# Side-chain swaps in a nanobody against a DUF2249 protein

The target was a DUF2249 domain-containing protein from Ignavibacteriota.

Target sequence: MTFTAPEWVKENKTAFEYDAQLDLMKGIHPLNFVLSKMEELQSDEIFVLKTGFVPQPLIDKMNELGYQTFTEVVSTSLFHTYIKK

Starting nanobody, numbered sequentially along the chain like the target: DVQLVESGGGLVQAGGSLRLSCAASGFTYSSYYSYWGRQAPGKGREWVSGINGSGSRTAYASSVKGRFTISRDNAKNTLYLQMNNLKPEDTALYYCVKQVVDWDDSTGSMTPEHYWGQGTQVTVSS

Every structure and effect described here came from computer prediction, and none was measured.

## CDR2 and the target's N-terminus

The first step, T58D, made predicted binding much weaker than in the parent, the best design so far. The nanobody's Thr58 had only grazed the target's Thr2 and Phe3, and with aspartate there the complex could not be modelled with confidence. The swap added a negative charge, but such faint contacts did not explain the loss.

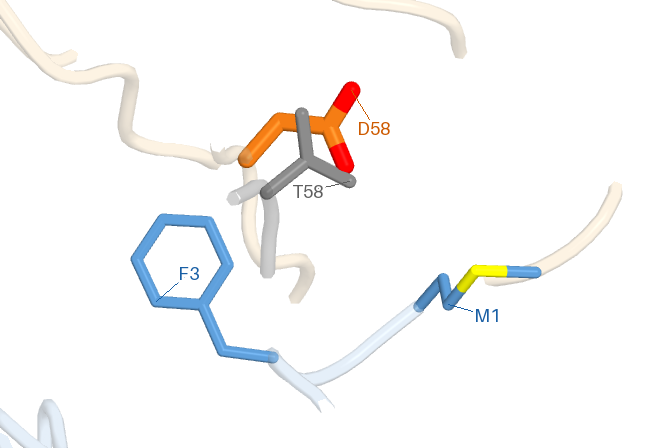
T58D near the target's Met1 and Phe3, with the old side chain gray, the new one orange and target residues blue. These views use one predicted model apiece and draw its polar contacts as dashes; a bond that most other predictions lack is treated as absent in the text.

## CDR1, CDR3 and the target's helices

Y32G and V101A together also left predicted binding far weaker. In the parent, Tyr32 of CDR1 lay against the target's Gln56, and Val101 of CDR3 against its Phe53 and Pro57. The variant had no reliable placement. Both swaps removed side-chain surface, probably leaving gaps, though their separate costs were unknown.

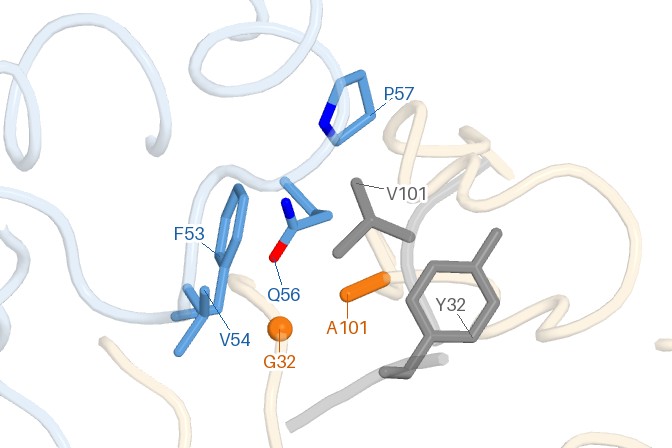
V101A and Y32G beside the target's Phe53, Val54, Gln56 and Pro57.

With S31A and S109T, predicted binding fell sharply. The nanobody's Ser31 had just brushed the target's Gln56, while Ser109 rested against the target's His29 and hydrogen-bonded to it. Threonine keeps a hydroxyl, but its extra methyl may have disturbed that fit. The modelled complex was too uncertain to tell, and the loss of the Ser31 hydroxyl could also have mattered.

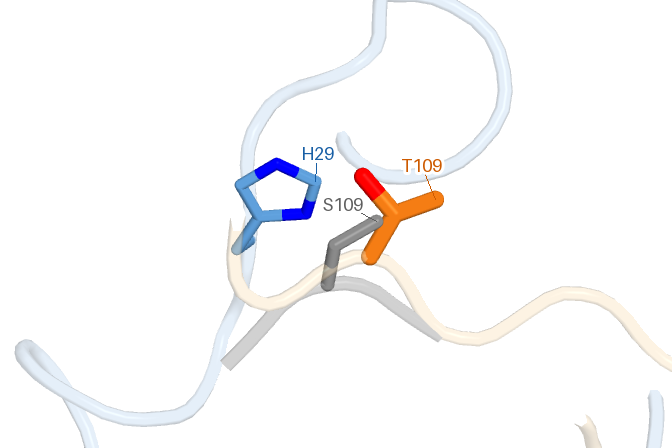
S109T next to the target's His29.

## CDR2 around the target's Phe3 and Phe70

The next step combined N52D with R57Y, and predicted binding was much weaker. The parent's Arg57 lay against the target's Phe3, Pro6 and Phe70 and hydrogen-bonded to the backbone of Thr4, while its Asn52 only skimmed Phe3. No dependable arrangement emerged for the variant. A rigid ring may have fitted poorly where a flexible chain had been, although the new charge at position 52 was another possible cause.

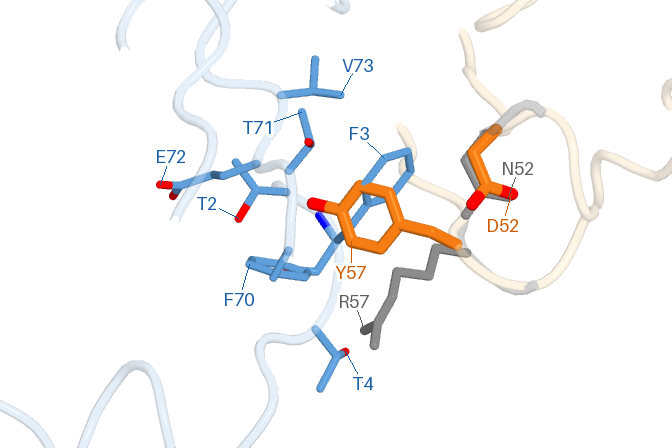
R57Y and N52D laid onto the parent's pose, near the target's Thr2 to Thr4 and Phe70 to Val73.

## CDR3 between the target's His29 and Leu58

G108D alone weakened predicted binding greatly. The nanobody's Gly108 had made only glancing contact with the target's His29 and Leu31, and the variant's position on the target was uncertain. Glycine allows backbone turns that other residues resist, so aspartate may have distorted the loop or brought a charge too close to the leucine.

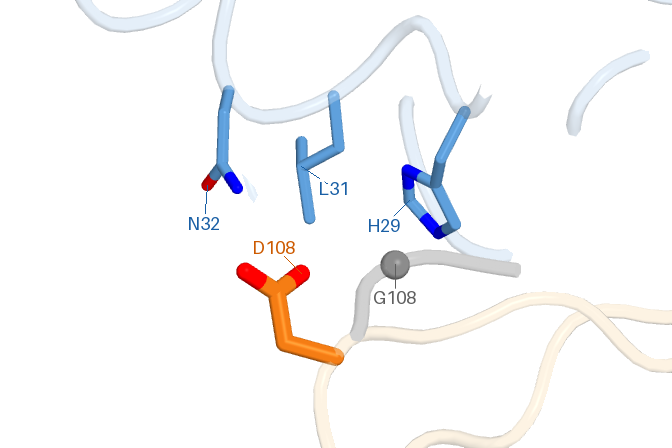
G108D by the target's His29, Leu31 and Asn32.

Much weaker predicted binding followed W103K with M110W. The parent's Trp103 covered the target's Leu31, Pro57 and Leu58. Its Met110 nestled among the target's Pro30, Phe53, Pro55 and Leu58, with a hydrogen bond from its own backbone to His29. The variant could not be placed convincingly. Lysine offered charge to a greasy surface and tryptophan added bulk in a snug spot, so either could have been responsible.

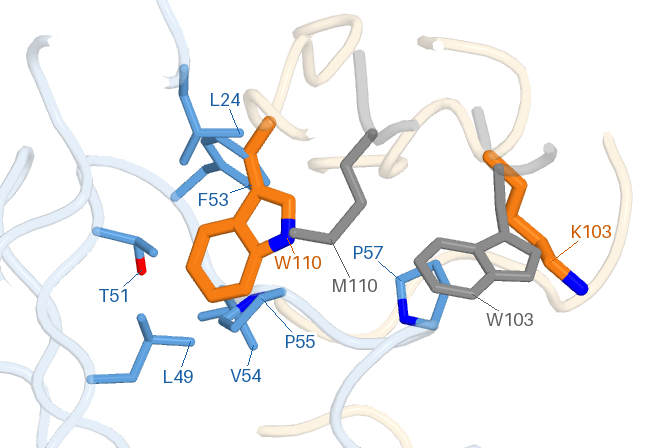
M110W and W103K overlaid on the parent's pose, with target residues including Leu24, Phe53, Pro55 and Pro57.

Predicted binding was far weaker with P112M as well. The nanobody's Pro112 had sat against the target's Phe53, and no trustworthy complex was found for its replacement. Methionine is also nonpolar, which suggested that proline's compact shape or its restraint on the backbone mattered more than greasiness.

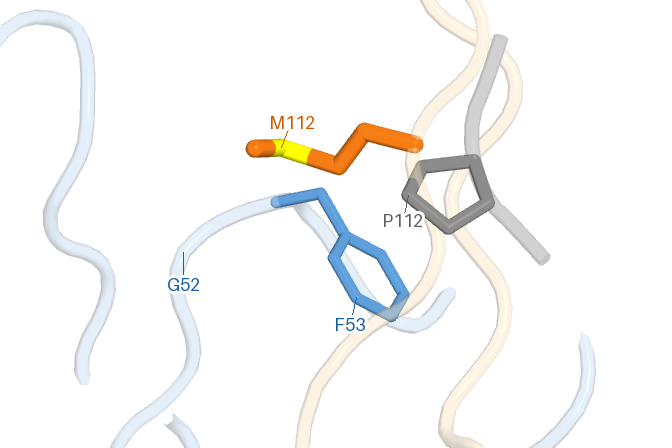
P112M laid onto the parent's pose beside the target's Gly52 and Phe53.

Pairing G50M with V101M brought a large drop in predicted binding. The parent's Gly50 was at the fringe of the target's Phe3, and its Val101 met Phe53 and Pro57. The variant's docking was unresolved. Both swaps lengthened a residue, so crowding at either site was plausible.

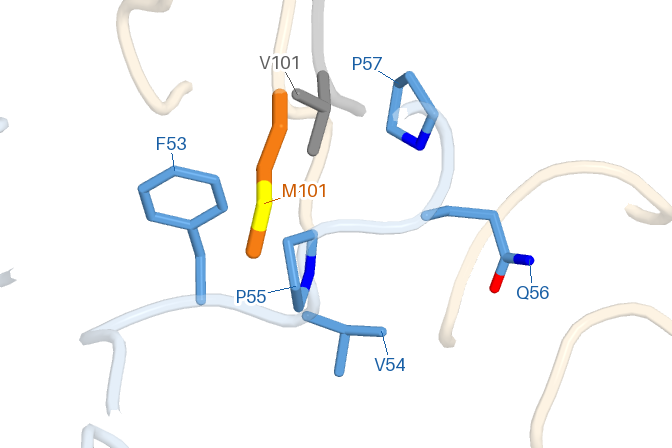
V101M superimposed on the parent's pose, along the target's Phe53 to Pro57.

V101L with W103M made predicted binding much weaker too, leaving no credible placement. The nanobody's Val101 and Trp103 had flanked the target's Pro57, with the valine also reaching Phe53 and the tryptophan Leu31 and Leu58. Both replacements were hydrophobic, so this surface seemed to require particular shapes as well as nonpolar character.

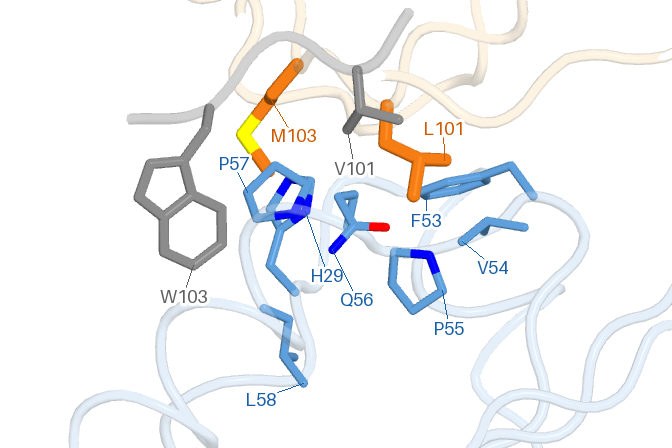
V101L and W103M laid onto the parent's pose, near the target's His29 and Phe53 to Leu58.

## CDR1, CDR2 and the target's strands

For S31H with A59K, predicted binding was again far weaker. The parent's Ser31 scarcely reached the target's Gln56, whereas Ala59 fitted against the target's Thr2 and Phe3. A long, charged lysine may have suited that spot badly, but the variant's structure was too doubtful to separate its effect from the histidine's.

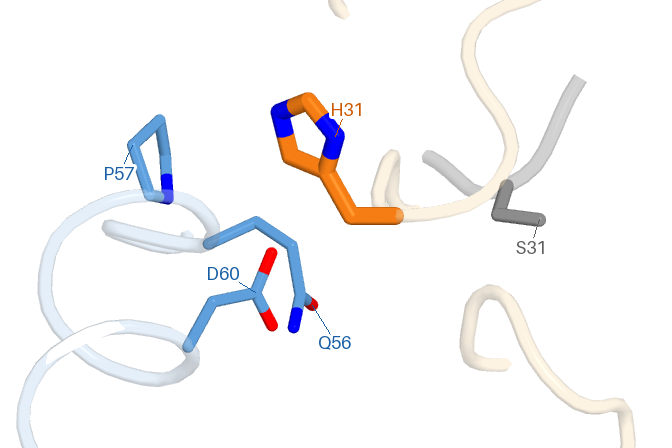
S31H overlaid on the parent's pose by the target's Gln56, Pro57 and Asp60.

R57S made predicted binding stronger, and this variant became the parent. The nanobody's Arg57 had reached the target's Phe3, Thr4, Pro6 and Phe70. Ser57 instead lay against Phe70 and Glu72 and hydrogen-bonded to the backbone of Val73. Nearby, the nanobody's Asn52 gained a hydrogen bond to the backbone of the target's Thr71, and its Ser56 met Phe70. The shorter side chain apparently let CDR2 settle along this strand, where a small polar residue could use the exposed backbone.

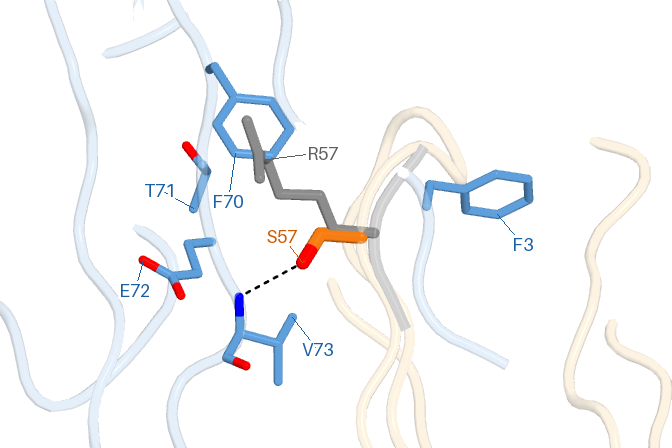
R57S with the old binder laid onto the new pose, beside the target's Phe3 and Phe70 to Val73.

S57K, at the same position, left predicted binding much weaker than in the new parent. Ser57 had fitted against the target's Phe70, Glu72 and Val73, while the lysine variant could not be positioned reliably. A positive charge near Glu72 might have looked attractive, but lysine, like arginine, was probably too long for this close approach.

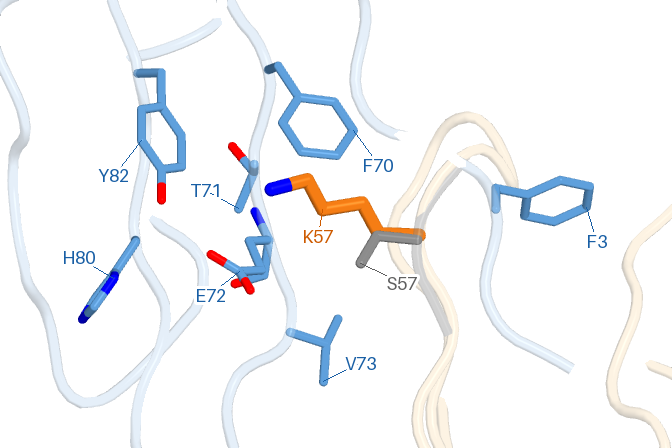
S57K laid onto the parent's pose, with target residues including Phe70, Glu72, Val73 and Tyr82.

Predicted binding grew stronger when T58D and Q99E were made together, and both were carried forward. The parent's Thr58 hydrogen-bonded to the backbone of the target's Thr2, whereas Asp58 only brushed Thr2 and Val73. Glu99, like the glutamine before it, touched the target's Phe53 and hydrogen-bonded to the backbone of Val54. The framework's Trp47 gained contact with the target's Ser75, but the nanobody's Ser56 left Phe70 and its Met110 lost the backbone bond to His29.

These contacts did not explain the gain. T58D alone had been costly in the starting design, so its effect may have depended on Ser57 or Glu99.

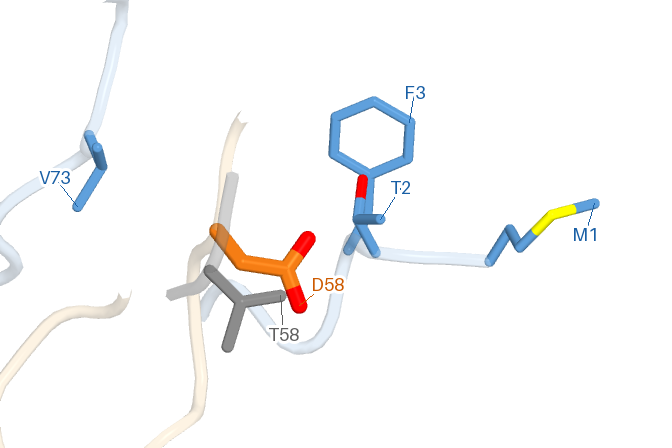
T58D among the target's Met1, Thr2, Phe3 and Val73.

A59Y weakened predicted binding greatly. The parent's Ala59 rested on the target's Val73. Tyrosine kept that contact, reached Phe3 and hydrogen-bonded to the backbone of Thr71, but the whole nanobody shifted. Its Trp47 traded the target's Ser75 for Val73, and Met110 regained its bond to His29, while Asn52 lost its bond to Thr71 and Ser57 left Phe70. The large ring seemed to make its own contacts at the expense of the surrounding CDR2 fit.

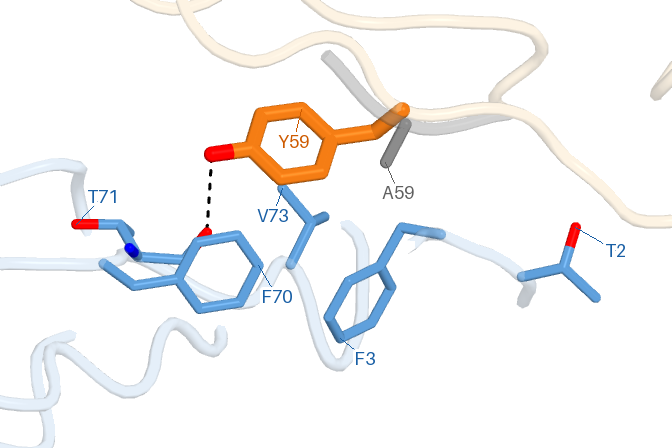
A59Y with the old binder laid onto the new pose, near the target's Thr2, Phe3, Phe70, Thr71 and Val73.

The combination of Y33A and P112I gave far weaker predicted binding and no well-defined complex. The parent's Tyr33 spanned the target's Val54, Val73 and Phe79, a hydrophobic patch that alanine was presumably too small to cover. The nanobody's Pro112, against the target's Phe53, had already proved sensitive when swapped alone, so neither change could take sole blame.

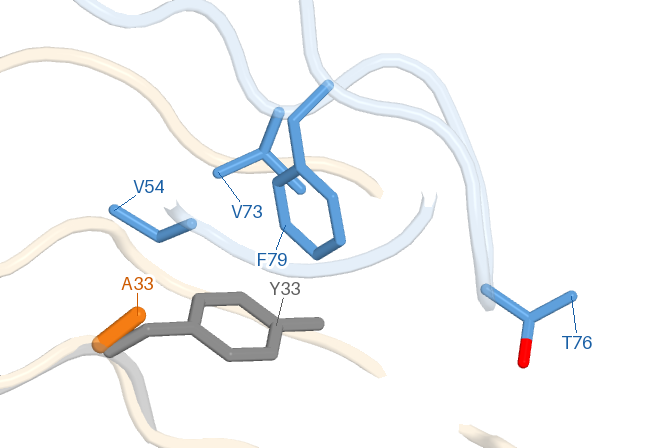
Y33A overlaid on the parent's pose, facing the target's Val54, Val73, Thr76 and Phe79.

With S31Q and N52E, predicted binding was stronger, and both swaps were kept. The parent's Ser31 had no consistent target contact, and Gln31 only grazed the target's Gln56. Asn52 had hydrogen-bonded to the backbone of the target's Thr71, whereas Glu52 leaned on Val73. Elsewhere, the nanobody's Tyr29 came to lie against Gln56 and hydrogen-bonded to the target's Asp60, and Met110 recovered its backbone bond to His29. The benefit may have come from these indirect gains, and could not be assigned to either swap.

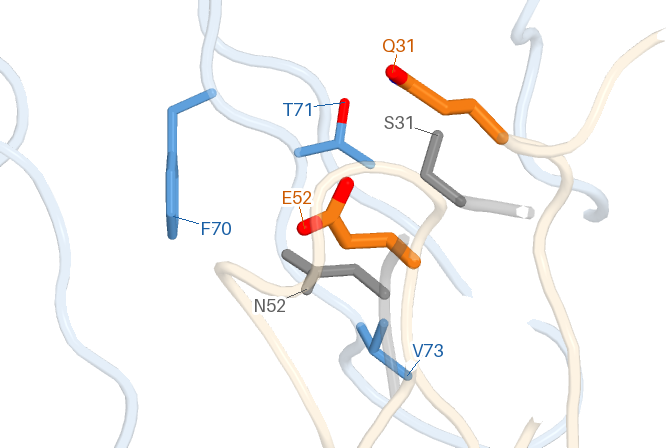
N52E and S31Q, shown with the target's Phe70, Thr71 and Val73.

## The whole interface

That last variant was the best overall, carrying S31Q, N52E, R57S, T58D and Q99E. Its interface was modelled with confidence, and its predicted binding was far stronger than the starting design's.

Final sequence: DVQLVESGGGLVQAGGSLRLSCAASGFTYSQYYSYWGRQAPGKGREWVSGIEGSGSSDAYASSVKGRFTISRDNAKNTLYLQMNNLKPEDTALYYCVKEVVDWDDSTGSMTPEHYWGQGTQVTVSS

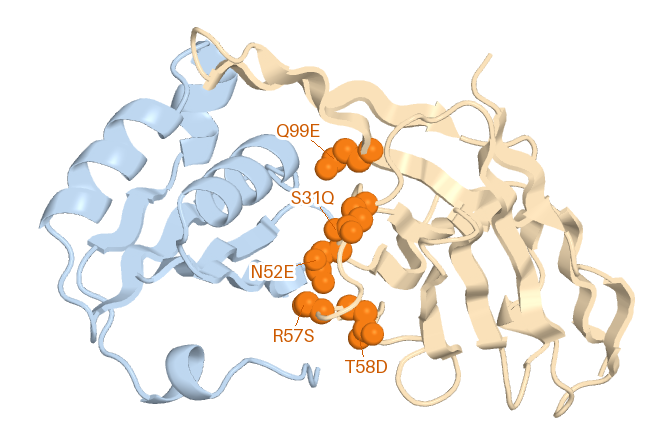
The final complex, with the target pale blue, the nanobody pale orange and the side chains that differ from the start as orange spheres.

## What the target asked of a binder

The predictions favored a closely fitted nonpolar CDR3 over the target's Leu31, Phe53, Pro57 and Leu58: compact Val101, broad Trp103, flexible Met110 and rigid Pro112, with Gly108 retained in the loop. Ser109 and Glu99 supplied hydrogen bonds to the target's His29 and Val54 backbone. In CDR1, aromatic Tyr33 covered the target's Val54, Val73 and Phe79, while Tyr29 and Tyr32 met Gln56, and Tyr29 also bonded to Asp60. Many of these positions were changed only in pairs, and Tyr29 never, so their individual importance remained an inference.

Along the target's Phe70 to Val73, the predictions favored small side chains on CDR2, with polar serine at 57 and alanine at 59. Acidic residues at nanobody positions 52, 58 and 99 were accepted in combination, without evidence that charge itself helped. The things to avoid were long or bulky side chains at 57 and 59, replacing Gly108 or Pro112, and stripping or reshaping the hydrophobic contacts in CDR1 and CDR3.